Biochemist: How does a binder grip a site where greasy side chains sit among charges of both signs? That is the problem posed by this GFA family protein from Pseudomonadota, and our binder is a nanobody.

The target sequence is: MSYLQEGGCFCRNVRYKIKGEPVLQLFCFCSDCRMITGSDAWPGFMVRSSDFLCSLGIPKIYKKVSSEGRTVKQHFCKNCGSNLWGETEFGLISVGAGTLDNPDIFNPSNKVFTSGVPHWARVPENLESL

The starting nanobody is: DVQLVESGGGLVNPGGSLRLSCAASGRTFRILVMGWFRQAPGKEREFVVAIIIANPKDDAVSLEGRFTISRDNAKNTVYLQINSLRPEDTAVYYCASETIVRNPDDDDQREKIYWGQGTLVTVSS

This is the structural model for those sequences.
Amino acid sequence: MSYLQEGGCFCRNVRYKIKGEPVLQLFCFCSDCRMITGSDAWPGFMVRSSDFLCSLGIPKIYKKVSSEGRTVKQHFCKNCGSNLWGETEFGLISVGAGTLDNPDIFNPSNKVFTSGVPHWARVPENLESL
Amino acid sequence: DVQLVESGGGLVNPGGSLRLSCAASGRTFRILVMGWFRQAPGKEREFVVAIIIANPKDDAVSLEGRFTISRDNAKNTVYLQINSLRPEDTAVYYCASETIVRNPDDDDQREKIYWGQGTLVTVSS
């Protein structure tokens, strides 16, 4: 059976579709993710770029380059500000799980960069740290 | 730091196959994704294939079906199998890893992309 999911920003001006299973589901607690979200983590629902389609609207792109040279193209809605997905150099799309129409499909197994989290963050104990 | 060493490049006939290897070594690290890129003369480096190392299912992302990737965790090695080679596949092939590196002195964690030196694949025309 084909796997198809949809999502988009708060104002619905930008929409996307996903076919196929995610390849990785994780929480990223790095400071870049904290700053981009205004929260403690990015809830990444990661899919192959070939399984992802921006089906409506044109998101704005912020290209972030880490101090170590890693590039991610962060896509967000210019009207309502929702952060939607990041595009990596390795052919992957990290969809913000909170923007899925059915957010309960997000079933993370991993977490990353938990050593530098702020003291108020509630880091899930039952996820494998990478 | 992490060192990536590619091997297996060379001259091959059209329609043939080639297997490239990339061995990772170094201090304590956690690899998230490993993959291959290529750069033909006069072109930008392009993504070829990757394998999700952090995921026990060994999910892969590929430019096209002629490129497959696999791993041998015991050797910290990934392999790129290129089938049905064409002259257009002529390029320098680079192994790359998206890796978490921990600094034990200050408990700092950093994500970095490490690159190999590249291995030349030439497909005769």

Structural biologist: It has to cover the hydrophobic surface while leaving those charges either water or a partner. Every structure and binding effect here is computed, a plausible estimate rather than a measurement. Numbering runs sequentially along each chain, without an antibody scheme.

At the start, the nanobody surrounds target F90 with V33, F37, F47, A50, A96, E98 and I113. Its CDR2 loop meets target V23, R48 and L92, while CDR3 reaches target E68, R70 and F113. This is our first baseline.

Biochemist: Is the predicted effect of V33I/A54G/N55D on affinity positive, negative or null?

Structural biologist: Negative in the prediction, so the baseline stays. In CDR1, the larger I33 keeps target F90 and adds L92. In CDR2, however, G54 gives up target L130, and D55 loses the hydrogen bond to the backbone of target V23. The whole pose shifts, and binder R30 loses its salt bridge to target E128. Loosening CDR2 may be the cost, but no single mutation can be blamed.

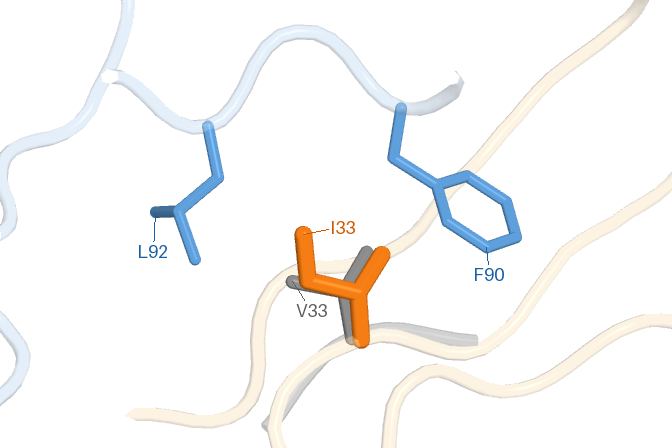
V33I beside target F90 and L92, with the old binder laid onto the new pose, the old side chain in gray, the new one in orange and target residues in blue. These views use one predicted model apiece and draw its polar contacts as dashes; the description keeps to bonds found in a majority of the models.

Biochemist: Does V33G/D59L/D107P bring about stronger modelled binding than the baseline's?

Structural biologist: No, modelled binding weakens greatly, and the variant cannot be placed reliably. V33G removes a side chain from target F90, D59L removes the CDR2 charge paired with target R48, and D107P constrains the CDR3 backbone near target S115. Any of these could hurt, but there are no trustworthy new contacts to judge by.

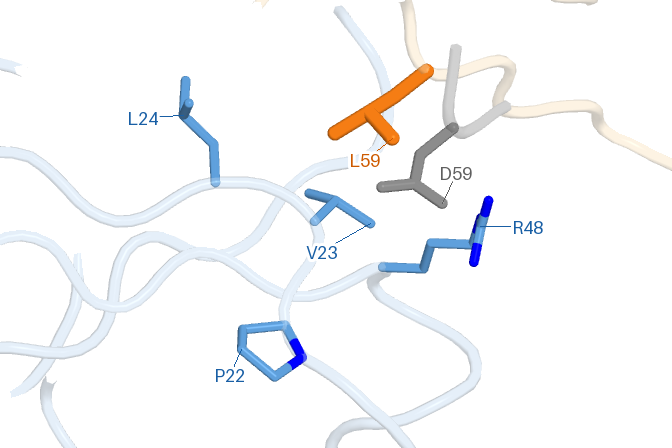
D59L with target P22, V23, L24 and R48.

Biochemist: Is the D106T/Q109E variant expected to be a poorer binder than the baseline?

Structural biologist: No, it is predicted to be better, and it becomes the baseline. Both mutations lie in CDR3. Position 106 has no lasting target contact before or after, and E109 rests against target F113 as the glutamine does. The contacts don't explain this gain.

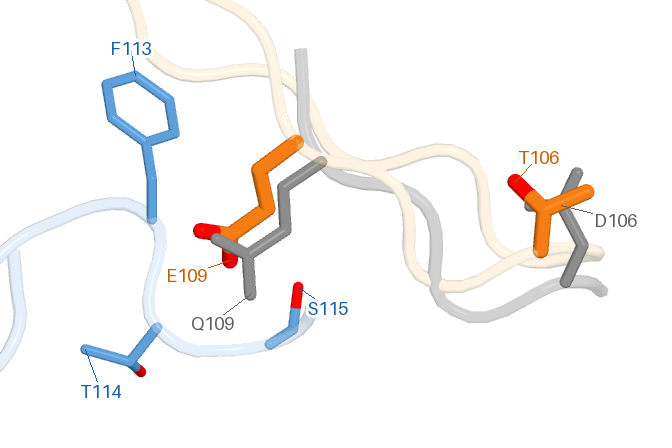
Q109E and D106T with target F113, T114 and S115.

Biochemist: Does I113V leave the computed affinity intact?

Structural biologist: Yes, computed affinity is about the same, so the baseline keeps isoleucine. Valine is one carbon smaller, yet this CDR3 residue still lies against target R70 and F90. Nearby, binder R110 gains a salt bridge to target E68, while binder E98 loses some packing against R70.

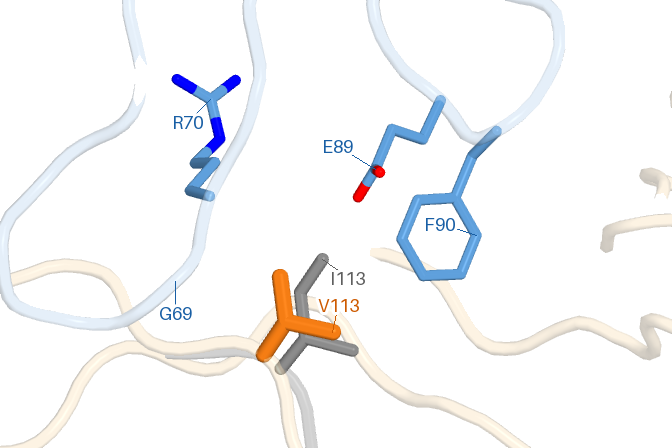
I113V with target G69, R70, E89 and F90.

Biochemist: Suppose R30Y were present. Would the nanobody be predicted to bind more poorly?

Structural biologist: Yes, poorer binding is predicted, and arginine stays. In the current baseline, this CDR1 residue only grazes target L130, and tyrosine finds no steady contact. The positive charge might help near target E128, its partner in the starting model, but such sparse contacts leave the reason uncertain.

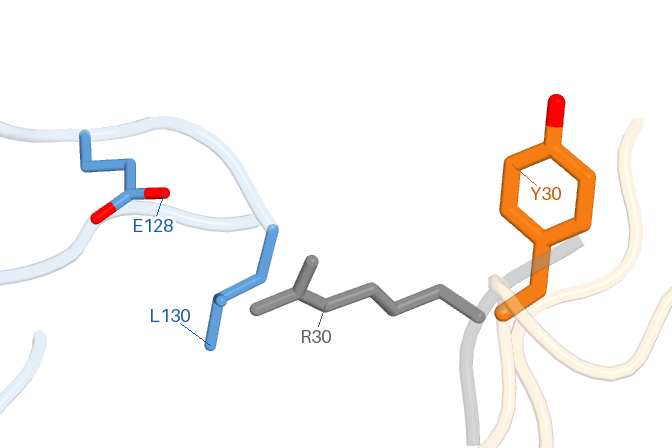
R30Y with target E128 and L130.

Biochemist: A quick question: does A50L/R110H improve predicted binding?

Structural biologist: No, predicted binding is far worse, with no dependable arrangement of the complex. In the baseline, A50 in CDR2 sits against target F90, and R110 in CDR3 against target E68. Leucine may overcrowd the space around the ring, while histidine offers the glutamate less reach and less charge. This variant cannot separate the two.

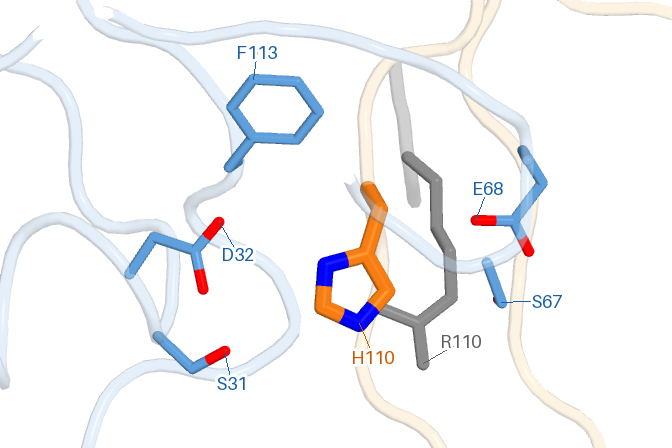
R110H with target S31, D32, S67, E68 and F113.

Biochemist: Which way, if any, does D59W/E109Y/I113R move the modelled affinity?

Structural biologist: Modelled affinity falls steeply. W59 still touches target V23 and R48 but cannot form the salt bridge, and Y109 leaves target F113 for L130. R113 keeps target F90 and pairs with E89, but leaves R70, perhaps because like charges repel. Binder N55 also loses its hydrogen bond to target V23. The new contacts, including a hydrogen bond from binder D108 to target S115, apparently don't compensate.

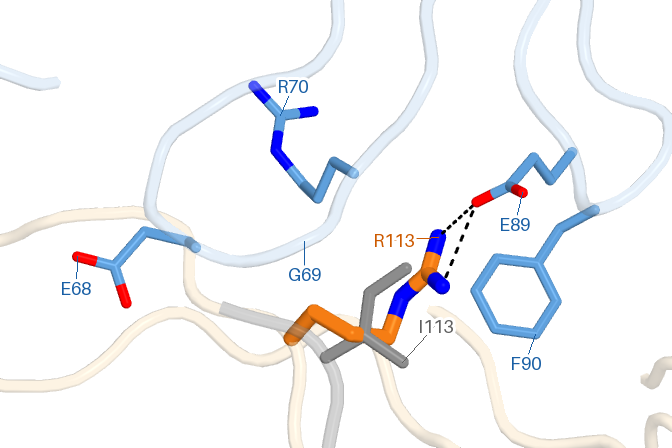
I113R with target E68, G69, R70, E89 and F90.

Biochemist: Should we expect stronger binding from R30I/A96K/E98W than from the baseline?

Structural biologist: No, binding is expected to weaken, so the baseline is still D106T/Q109E. I30 contacts target L130. In CDR3, K96 forms a salt bridge with target E89, and W98 spreads over target M46, R70 and F90. However, the salt bridge from position 98 to R70 disappears, and binder I113 comes away from F90. Lost charge pairing or crowding could outweigh the added contacts.

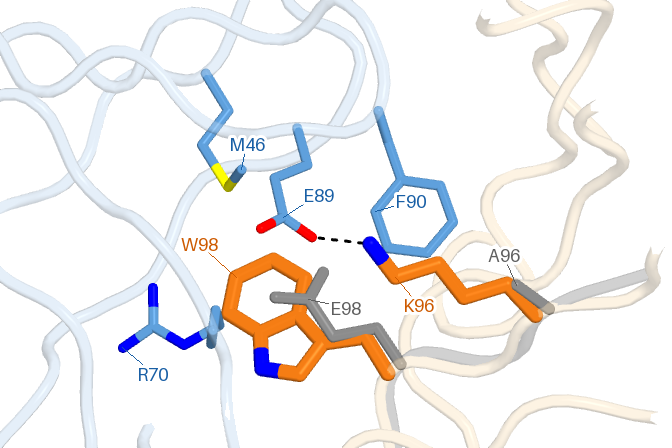
E98W and A96K with target M46, R70, E89 and F90.

Biochemist: Does D108R/E111G/I113V come out as a poorer binder in the predictions?

Structural biologist: No, it is a better predicted binder and becomes the baseline. R108 reaches target G116, whereas the aspartate has no steady partner. G111 gives up a salt bridge to target R70 and most of its contact with target F113. V113 keeps target R70 and F90, adds G69, and makes a backbone-to-backbone hydrogen bond with E68.

Binder E109 also trades packing against target F113 for a backbone hydrogen bond to S115, and binder R110 gains a salt bridge to E68. Since I113V alone changes little, I suspect the combination lets CDR3 settle differently.

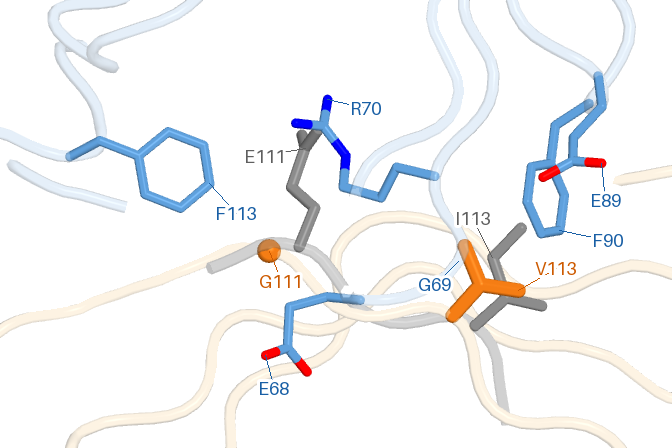
I113V and E111G with target E68, G69, R70, E89, F90 and F113.

Biochemist: Is predicted affinity unchanged by I52V?

Structural biologist: No, predicted affinity rises, and the mutation joins the baseline. The smaller CDR2 side chain releases target L24 but keeps V23 and L92. Binder V33 now reaches L92 too. Target R48 switches its salt bridge from binder D59 to D58 and loses its hydrogen bond to the backbone of binder A60. Trimming one carbon may let the neighbouring residues fit more comfortably.

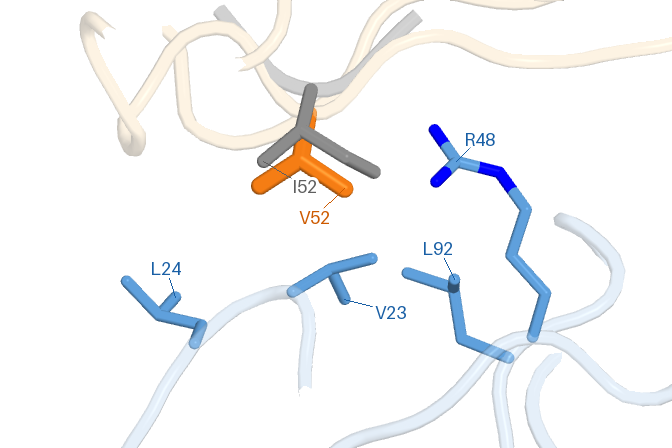
I52V with target V23, L24, R48 and L92.

Biochemist: Suppose the baseline carried E98S/R108Y. Would its modelled binding suffer?

Structural biologist: Yes, it is modelled as a poorer binder, so neither mutation is kept. S98 still touches target F90 but has no charge to pair with R70. Y108 contacts target G116 just as arginine does. The lost salt bridge is the likelier cause, though this pair alone cannot establish that.

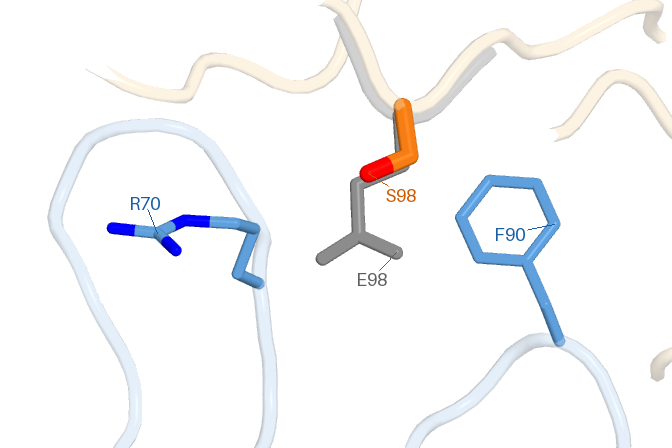
E98S with target R70 and F90.

Biochemist: Does E98G make the computed binding any better?

Structural biologist: No, computed binding is far worse. Glycine loses the salt bridge to target R70 and nearly all contact with F90. Binder V33 also leaves target L92, although binder D59 and A60 regain their bonds to R48. Taken with the serine and tryptophan variants, this suggests that glutamate supplies both the charge for R70 and a suitably sized surface for F90.

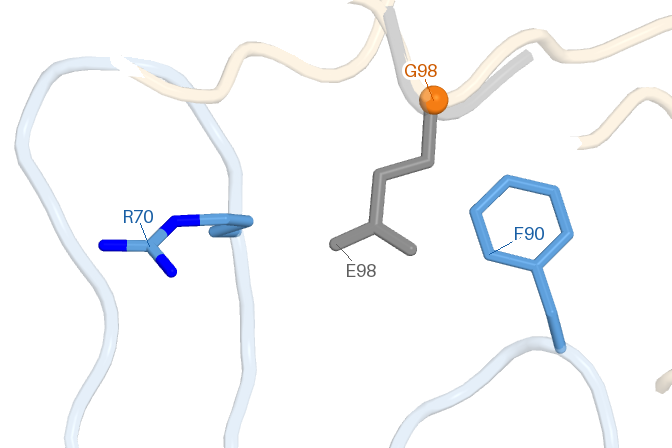
E98G with target R70 and F90.

Biochemist: Is the predicted effect of the reversion G111E positive, negative or null?

Structural biologist: Essentially null in the prediction, so glycine stays. Glutamate recovers its salt bridge to target R70 and its contact with F113, while binder R108 loses target G116. These may offset one another, or the extra salt bridge may only repay the cost of shedding water. Either way, glycine itself seems unnecessary for the earlier gain.

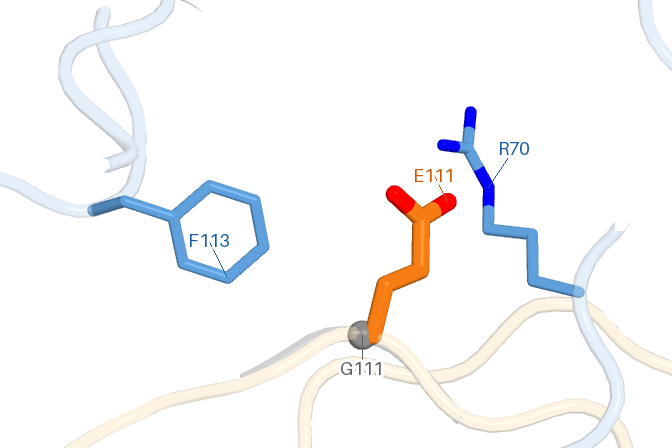
G111E with target R70 and F113.

Biochemist: Does R108Y by itself give stronger predicted binding?

Structural biologist: No, predicted binding about matches the baseline, which keeps arginine. Either side chain can lie against target G116, so the charge appears dispensable. That points to E98S as the damaging half of E98S/R108Y.

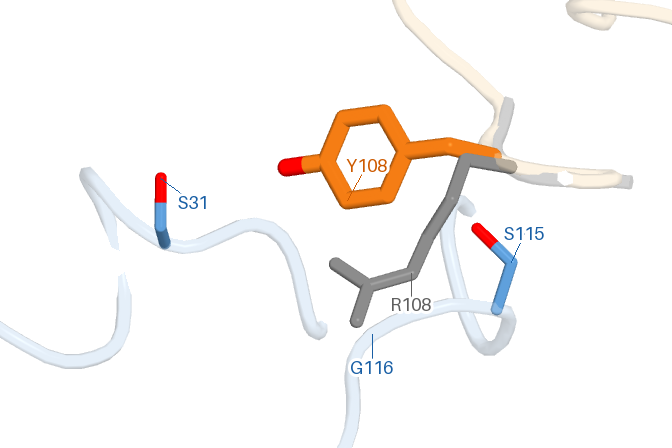
R108Y with target S31, S115 and G116.

Biochemist: Is the N55A variant modelled as a poorer binder than the baseline?

Structural biologist: Yes, it is modelled as poorer, and asparagine stays. Alanine only brushes target V23 and L24, and it lacks the amide that hydrogen-bonds to the V23 backbone. Target R48 returns from binder D58 to D59, and binder V33 loses target L92. The asparagine probably helps hold CDR2 in position, which also fits the variant containing N55D.

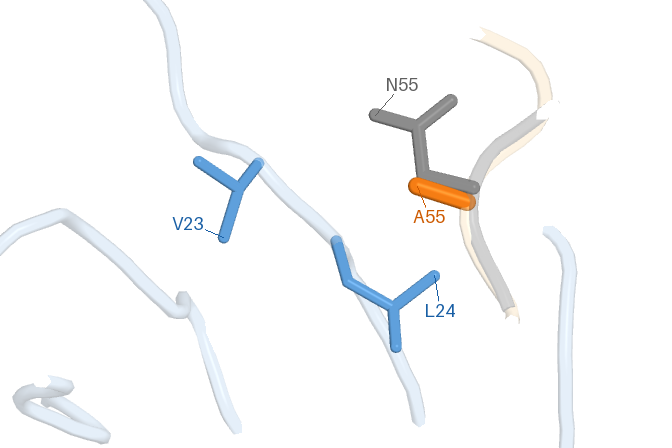
N55A with target V23 and L24.

Biochemist: Which design is best overall, then?

Structural biologist: The one carrying I52V/D106T/D108R/Q109E/E111G/I113V. It is predicted to bind far better than the start, and its interface is modelled with confidence.

Its sequence is: DVQLVESGGGLVNPGGSLRLSCAASGRTFRILVMGWFRQAPGKEREFVVAIVIANPKDDAVSLEGRFTISRDNAKNTVYLQINSLRPEDTAVYYCASETIVRNPDTDRERGKVYWGQGTLVTVSS

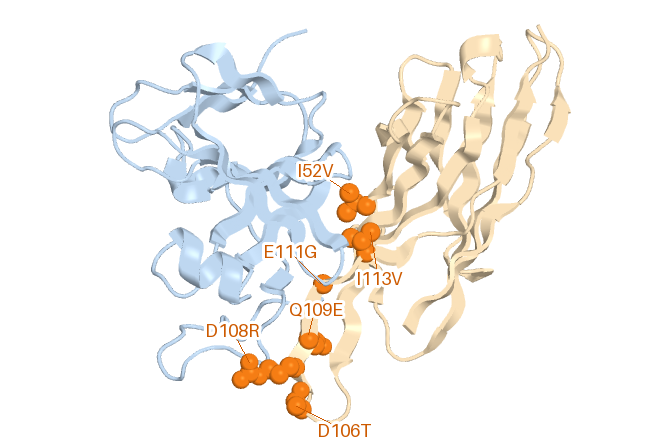
The whole final complex, with the target in pale blue, the binder in pale orange and side chains that differ from the start as orange spheres.

Biochemist: What does this target want from a binder?

Structural biologist: The predictions favor a snug, mostly hydrophobic enclosure for target F90, built from aromatic F37 and F47, small A50 and A96, and compact V33 and V113. Beside it, they favor valine at binder position 52 against target V23 and L92. Binder I100 covers target V112, F113 and L130, though no variant probes it or the two aromatics.

The best-supported polar choices are glutamate at 98 for target R70 and asparagine at 55 for the backbone of target V23. The final model also gives target R48 an acidic partner in D58, and target E68 basic partners in R110 and K112. Arginine is preferred to tyrosine at binder position 30, while 108 and 111 tolerate quite different side chains.

The predictions disfavor stripping the side chains from E98 or N55. They also caution against bulky replacements around target F90, although those occur only alongside other mutations. Extra contacts or another salt bridge do not reliably raise predicted affinity, especially when they displace an established partner.